Side-chain replacements in a nanobody designed against the endoribonuclease HigB

Target, bacterial HigB: MAFAKIKHRGLKEVFIKGRSSRIGYQYQANATRILDFLDVIHELEDCNGYRDFHSLKGNRKGQYAMSVSGNYRIVFTYRDGDVTIEDFADYH

Starting nanobody: QVQLVESGGALVQPGGSLRLSCAASGFTGGIVVSRWYRQAPGKEREWVAGIAIRSGLTSYEDSVKGRFTISRDDARNTVYLQMNSLKPEDTAVYYCAKRVYTLGGESYDYWGQGTQVTVSS

Computed backbone of the complex, before any changes:
Amino acid sequence: MAFAKIKHRGLKEVFIKGRSSRIGYQYQANATRILDFLDVIHELEDCNGYRDFHSLKGNRKGQYAMSVSGNYRIVFTYRDGDVTIEDFADYH
Amino acid sequence: QVQLVESGGALVQPGGSLRLSCAASGFTGGIVVSRWYRQAPGKEREWVAGIAIRSGLTSYEDSVKGRFTISRDDARNTVYLQMNSLKPEDTAVYYCAKRVYTLGGESYDYWGQGTQVTVSS
Repeated sequence: MAFAKIKHRGLKEVFIKGRSSRIGYQYQANATRILDFLDVIHELEDCNGYRDFHSLKGNRKGQYAMSVSGNYRIVFTYRDGDVTIEDFADYH
Repeated sequence: QVQLVESGGALVQPGGSLRLSCAASGFTGGIVVSRWYRQAPGKEREWVAGIAIRSGLTSYEDSVKGRFTISRDDARNTVYLQMNSLKPEDTAVYYCAKRVYTLGGESYDYWGQGTQVTVSS
């Protein structure tokens, strides 16, 4: 799947440059693997069973999440084969 | 100038094997995801396999899992598709594609011209 946009600056830096001062060092390796995984897979169904992939509710309805480490998640949307990375967030 | 050149397509009997190559030149760096697609006569082009060059993560279309393997040789800027247990339904033109991301996060796809694989007795 293609990234249409990476809205979170830290995740963009990790993906494009390999590191970022905006992302805690302990999360960067897992964040990189998640971004590479989303980029290399073909369809959203391939996410099933990967890093607690699930759809979100409420004001984030239509968004999906994957666990990076601890309570931190990558939040993304999917449309017509394109992924938009929406957020890197601590959810409790 | 960015170029992708596929090679290794041939006529082979059912149950046979082939290795396709996709040689890249003129890329100036960035993050690259490489993919193989195929197109049979009268059909739409379909995705076959992909590899994220940085991490080596791979993904496969269901009908080729366990038979095809995508791999890379970073020193030669080349991606391979090892195709085993070939079937007549694998007959197609095989295309390689590469995705490059800009520093701004925009992506561009580059395509080769394709290599013919024919599986026939």

The site centred on a HigB helix carrying the acidic D36 and D39 beside the hydrophobic F37 and V40, and extended to F15, I16 and the N-terminus. Binder R54 formed a salt bridge with D36, binder R35 and R99 did so with D39, and binder Y101 lay against F3, F15 and I16. Numbering is sequential along each chain, not by an antibody scheme.

All structures and outcomes here were computed, and none was tested experimentally. Each step modified the best design so far, called the incumbent.

Step 1. S to T at position 55 altered a CDR2 serine that touched and hydrogen-bonded to target D36. In short, predicted binding was about the same, and the incumbent stayed. Threonine, which also has a hydroxyl, kept both interactions, although binder R35 lost its salt bridge and G104 its bond to target K12.

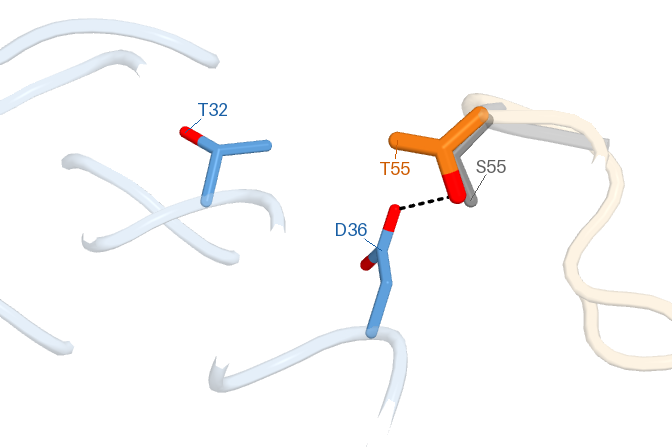
S to T at position 55, with the old side chain gray, the new one orange, and target T32 and D36 blue. Here and below, any dashes link polar atoms that lie close in one sampled model; the description keeps to bonds found in a majority of the models.

Step 2. R to M at position 54 came with G to D at position 104. Besides pairing with target D36, R54 had touched F15 and T32 and bonded to the F15 backbone; the G104 backbone had bonded to K12. Together the replacements decreased predicted affinity. The pose shifted, leaving M54 against target D39 and D104 without a stable partner. Losing a positive charge and adding a negative one may both have been unfavorable at this acidic site.

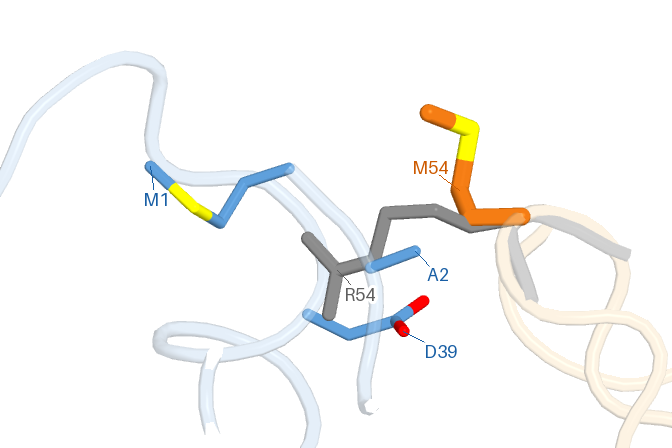
R to M at position 54, with target M1, A2 and D39, the earlier binder overlaid on the variant's pose.

Step 3. R to L at position 54 replaced the partner of target D36, and S to K at position 59 replaced a serine that grazed V40, I41, H42 and D46. The pair badly hurt predicted binding. No reliable pose emerged, so contacts could not apportion the blame.

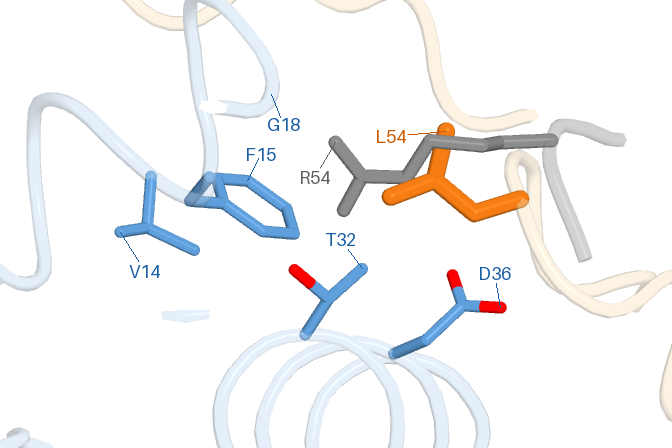
R to L at position 54, with target F15, T32 and D36.

Step 4. The same two CDR2 residues were changed, R to Y at position 54 and S to I at position 59. The prediction: a far worse binder. Its placement was uncertain, though neutral tyrosine could not have preserved the salt bridge to target D36.

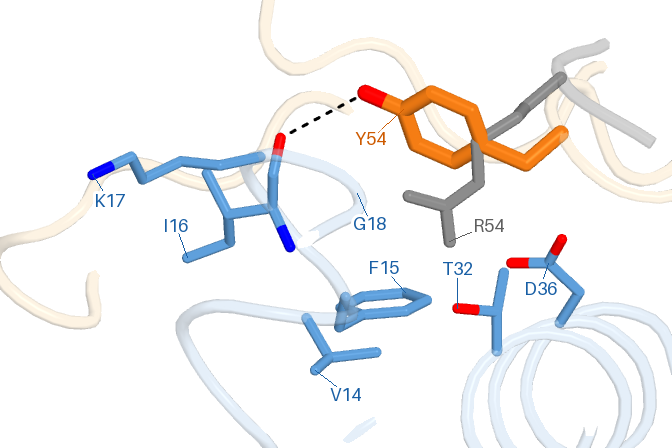
R to Y at position 54, with target F15, I16, T32 and D36.

Step 5. I to L at position 51 accompanied Y to L at position 101. I51 had only brushed target V40, whereas Y101, in CDR3, had rested against F3, F15, I16 and D39 and hydrogen-bonded to D39. Modelled binding deteriorated sharply, with no dependable pose. Loss of the tyrosine ring and hydroxyl was a plausible cause.

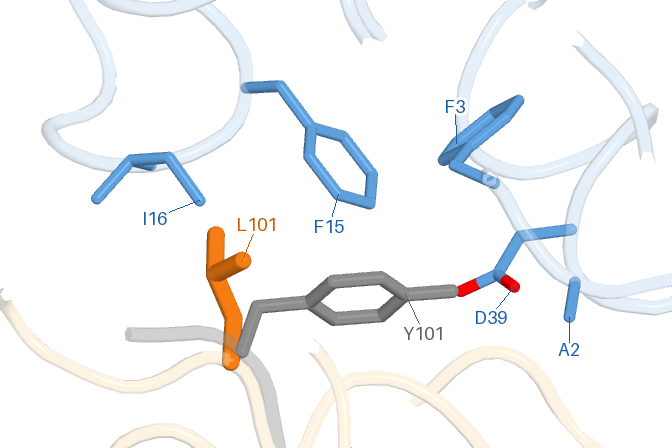
Y to L at position 101, overlaid on the earlier pose, with target F3, F15, I16 and D39.

Step 6. I to W at position 31, which had no lasting target contact, was combined with R to V at position 54, the partner of target D36. With both applied, binding was expected to go down. The nanobody sat differently, with V54 against target A2 and W31 still unengaged, suggesting that the arginine had helped to set the orientation.

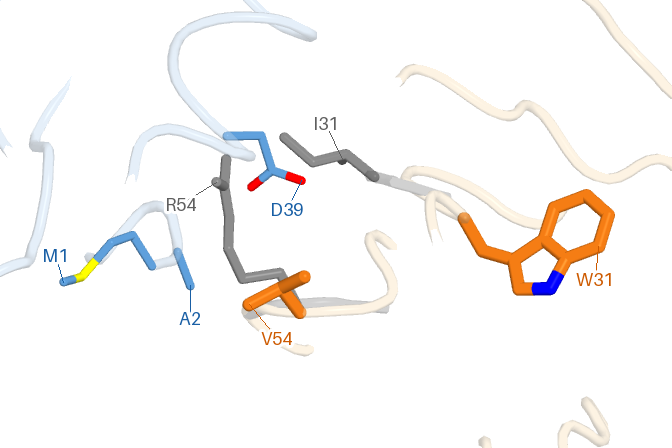
R to V at position 54 and I to W at position 31, with target M1, A2 and D39, the earlier binder overlaid on the variant's pose.

Step 7. S to F at position 55 and Y to L at position 101 replaced residues hydrogen-bonded to target D36 and D39, respectively. In brief, binding was predicted to be much worse. The complex could not be modelled with confidence; removing hydroxyl partners from both aspartates may have been responsible.

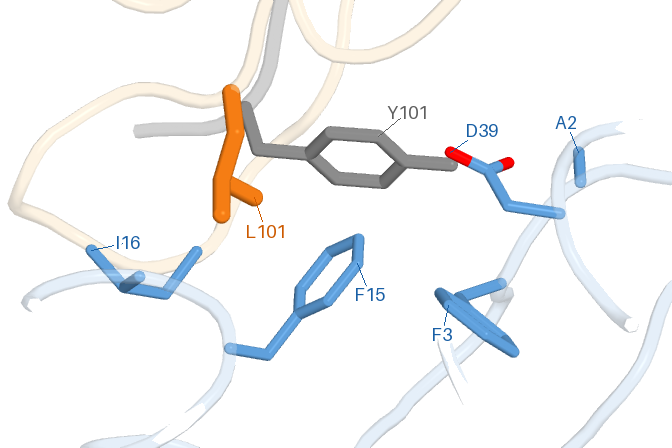
Y to L at position 101, placed on the earlier pose, with target F3, F15, I16 and D39.

Step 8. S to L at position 59 changed only the serine that skimmed target V40, I41, H42 and D46. The replacement increased predicted affinity, and the variant became the incumbent. L59 packed against F37, V40, I41 and D46, probably covering a largely hydrophobic patch that serine was too small to fill. Binder R35 gained a bond to the target I41 backbone and lost its salt bridge to D39.

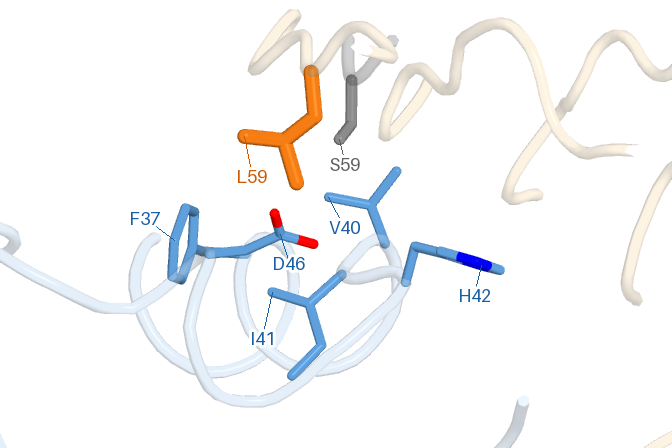
S to L at position 59, with target F37, V40, I41, H42 and D46.

Step 9. V to I at position 33 enlarged a CDR1 residue lying against target D39 and V40. The change hurt predicted binding. Isoleucine kept those contacts, but binder R35 and R99 lost bonds to the target backbone at I41 and D39, respectively. The added bulk may have nudged the surfaces apart.

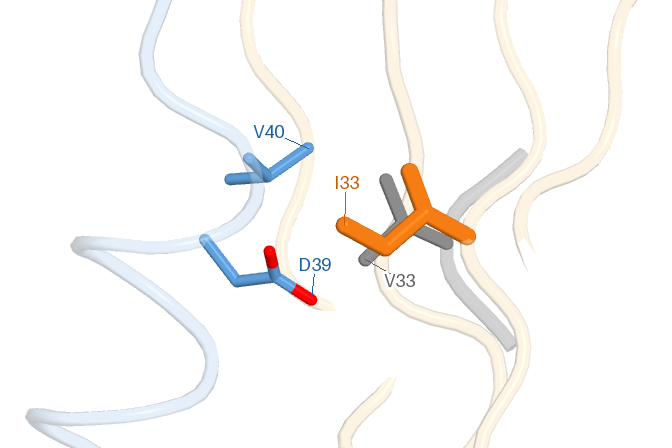
V to I at position 33, with target D39 and V40.

Step 10. I to L at position 51, at the fringe of target V40, was made alone. The prediction: no appreciable change in binding, and the incumbent stood. Leucine remained peripheral, although binder R35 lost its bond to target I41. This pointed to the Y101 replacement as the main liability in step 5.

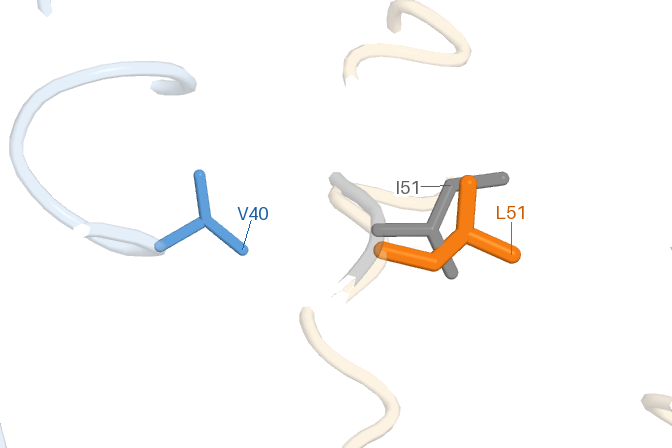
I to L at position 51, with target V40.

Step 11. R to L at position 54 and Y to V at position 101 replaced partners of target D36 and D39, which also bonded to the backbone at F15 and F3, respectively. Computed binding deteriorated. In a different pose, L54 met target A2 and D39, while V101 met D36. Neither side chain could hydrogen-bond, which probably explained the rearrangement.

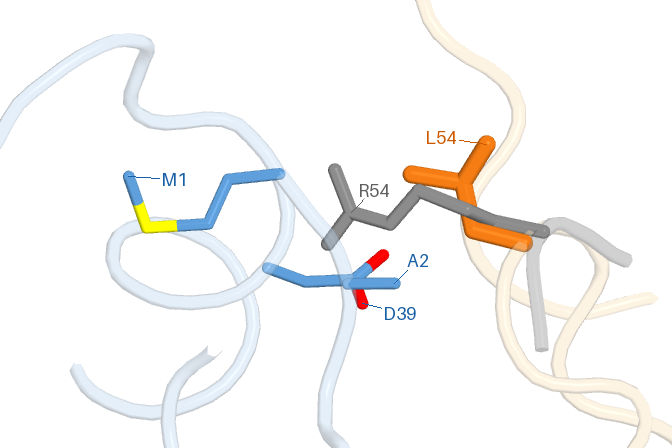
R to L at position 54, with target M1, A2 and D39, the earlier binder overlaid on the variant's pose.

Step 12. L to S at position 59 was paired with E to S at position 106. L59 had covered target F37, V40, I41 and D46; E106 had no regular partner. With these replacements, binding was predicted to fall. S59 retained only I41 and S106 stayed unengaged, consistent with undoing the packing gained in step 8.

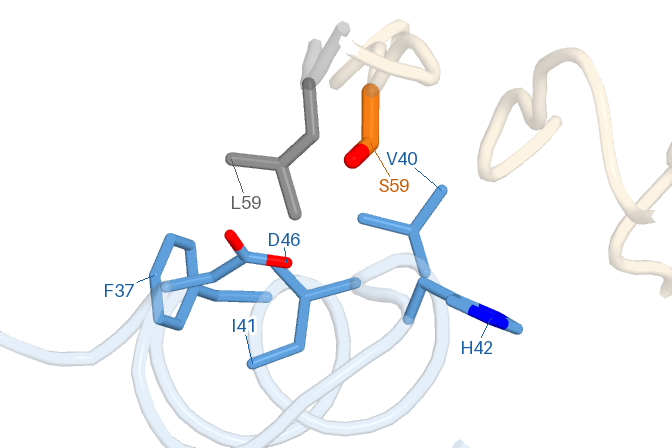
L to S at position 59, with target F37, V40, I41 and D46.

Step 13. Y to F at position 101 altered the residue bonded to target D39 and the F3 backbone. In short, predicted binding was worse. Phenylalanine lay against target F3, I6, F15 and I16 but made neither bond, and binder R99 lost its salt bridge and backbone bond to D39. New contacts from binder L103 to target I16 and K17 apparently could not make up for the missing hydroxyl.

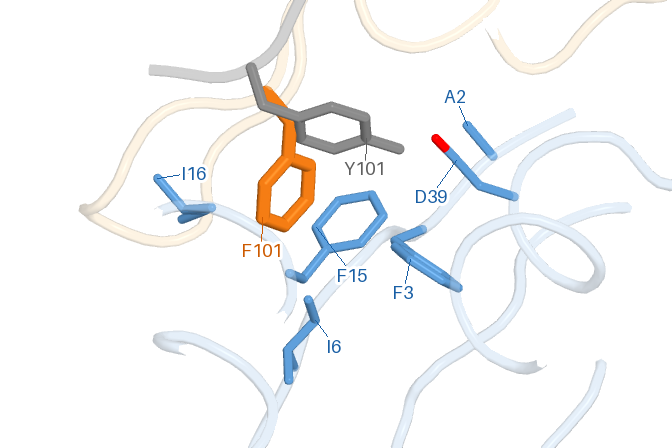
Y to F at position 101, with target F3, I6, F15, I16 and D39.

Step 14. V to R at position 32 lengthened a CDR1 residue with no persistent target contact. The replacement raised computed affinity and was carried forward. R32 hydrogen-bonded to the backbone of target F15 and I16, suggesting that a long hydrogen-bond donor could use groups beyond the reach of valine.

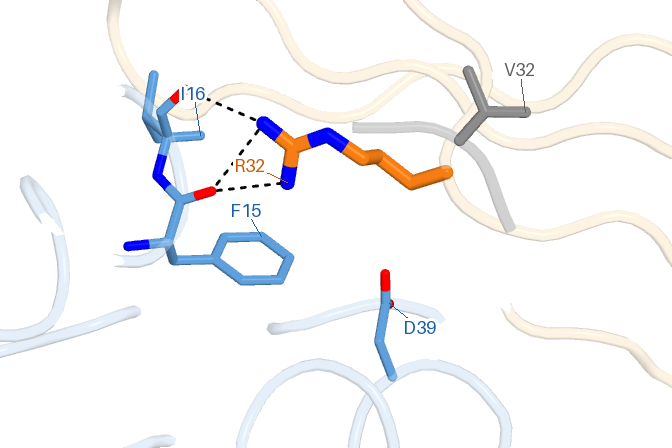
V to R at position 32, with target F15, I16 and D39.

Step 15. L to W at position 57 came with R to K at position 99. L57 had touched target R33 and F37; R99 had touched M1 and A2, bonded to the M1 and D39 backbones, and formed a salt bridge with D39. The pair was roughly neutral for predicted binding and was not kept. W57 bonded to the target R33 backbone and contacted D36, F37 and Y50, while K99 kept only the salt bridge. Gains and losses may have cancelled.

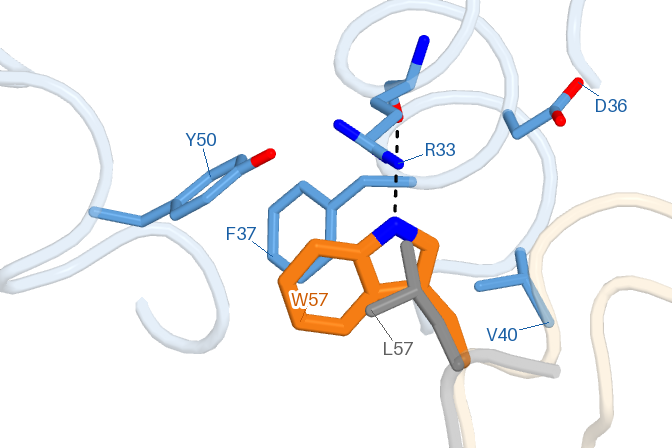
L to W at position 57, with target R33, D36, F37 and Y50.

Step 16. G to Y at position 50, just within reach of target V40, accompanied Y to N at position 101, which contacted F15, I16 and D39. The prediction: a much poorer binder. No trustworthy pose was found; crowding at position 50 and loss of the ring at 101 were both possible causes.

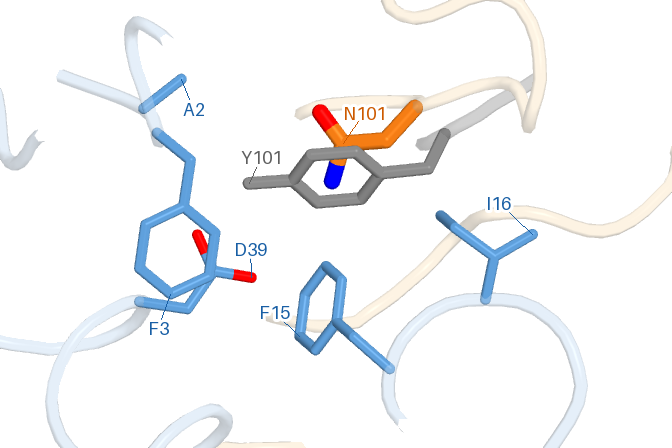
Y to N at position 101, overlaid on the earlier pose, with target F3, F15, I16 and D39.

Step 17. R to W at position 32 was combined with L to I at position 57. R32 had bonded to the target F15 and I16 backbones, and L57 had touched R33 and F37. Predicted binding improved, giving a new incumbent. W32 kept the F15 bond and packed against F15 and I16, I57 retained F37, and binder S55 regained its hold on target D36. The indole may have helped by offering both a donor and a hydrophobic face, but neither replacement was tested alone.

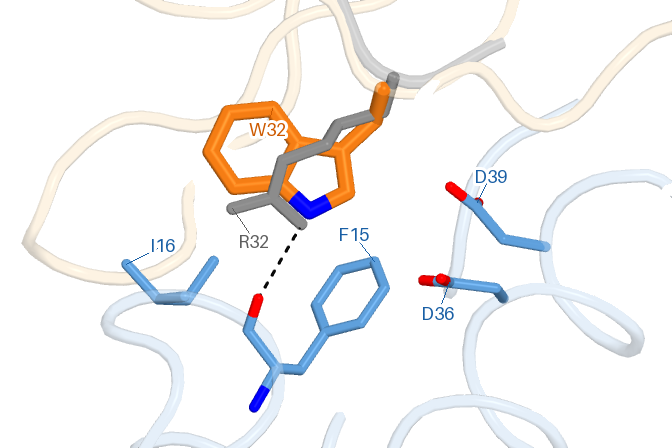
R to W at position 32, with target F15, I16, D36 and D39.

The design from step 17 was the best overall, with a confidently modelled interface and far better predicted binding than the start. It carried V to W at position 32, L to I at position 57 and S to L at position 59.

Final nanobody: QVQLVESGGALVQPGGSLRLSCAASGFTGGIWVSRWYRQAPGKEREWVAGIAIRSGITLYEDSVKGRFTISRDDARNTVYLQMNSLKPEDTAVYYCAKRVYTLGGESYDYWGQGTQVTVSS

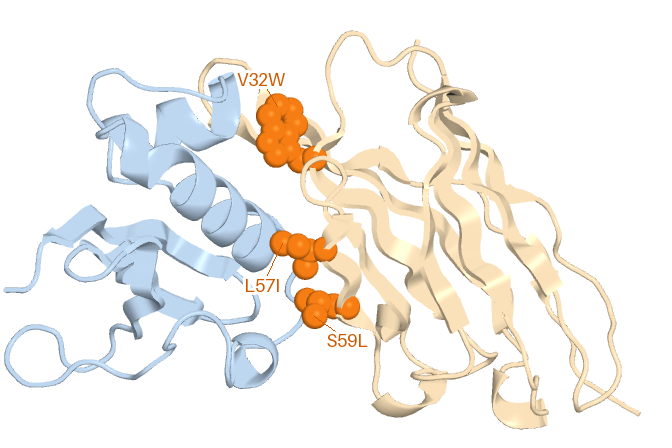
The final complex, with HigB pale blue, the nanobody pale orange, and side chains differing from the start as orange spheres.

The predictions favored polar partners for the two HigB aspartates, surrounded by hydrophobic packing. Binder R54 and a small hydroxyl residue at position 55 served target D36, while R99 and Y101 served D39 and R35 bonded to the adjoining backbone. On one flank, leucine at position 59 suited target F37, V40 and I41. On the other, a large hydrogen-bond donor at position 32 suited F15 and I16. Position 57 appeared to accept several hydrophobic side chains. The predictions disfavored enlarging binder V33 to isoleucine and replacing Y101, even with phenylalanine. Every variant with an uncharged residue at position 54 also fared worse, although each carried a second replacement.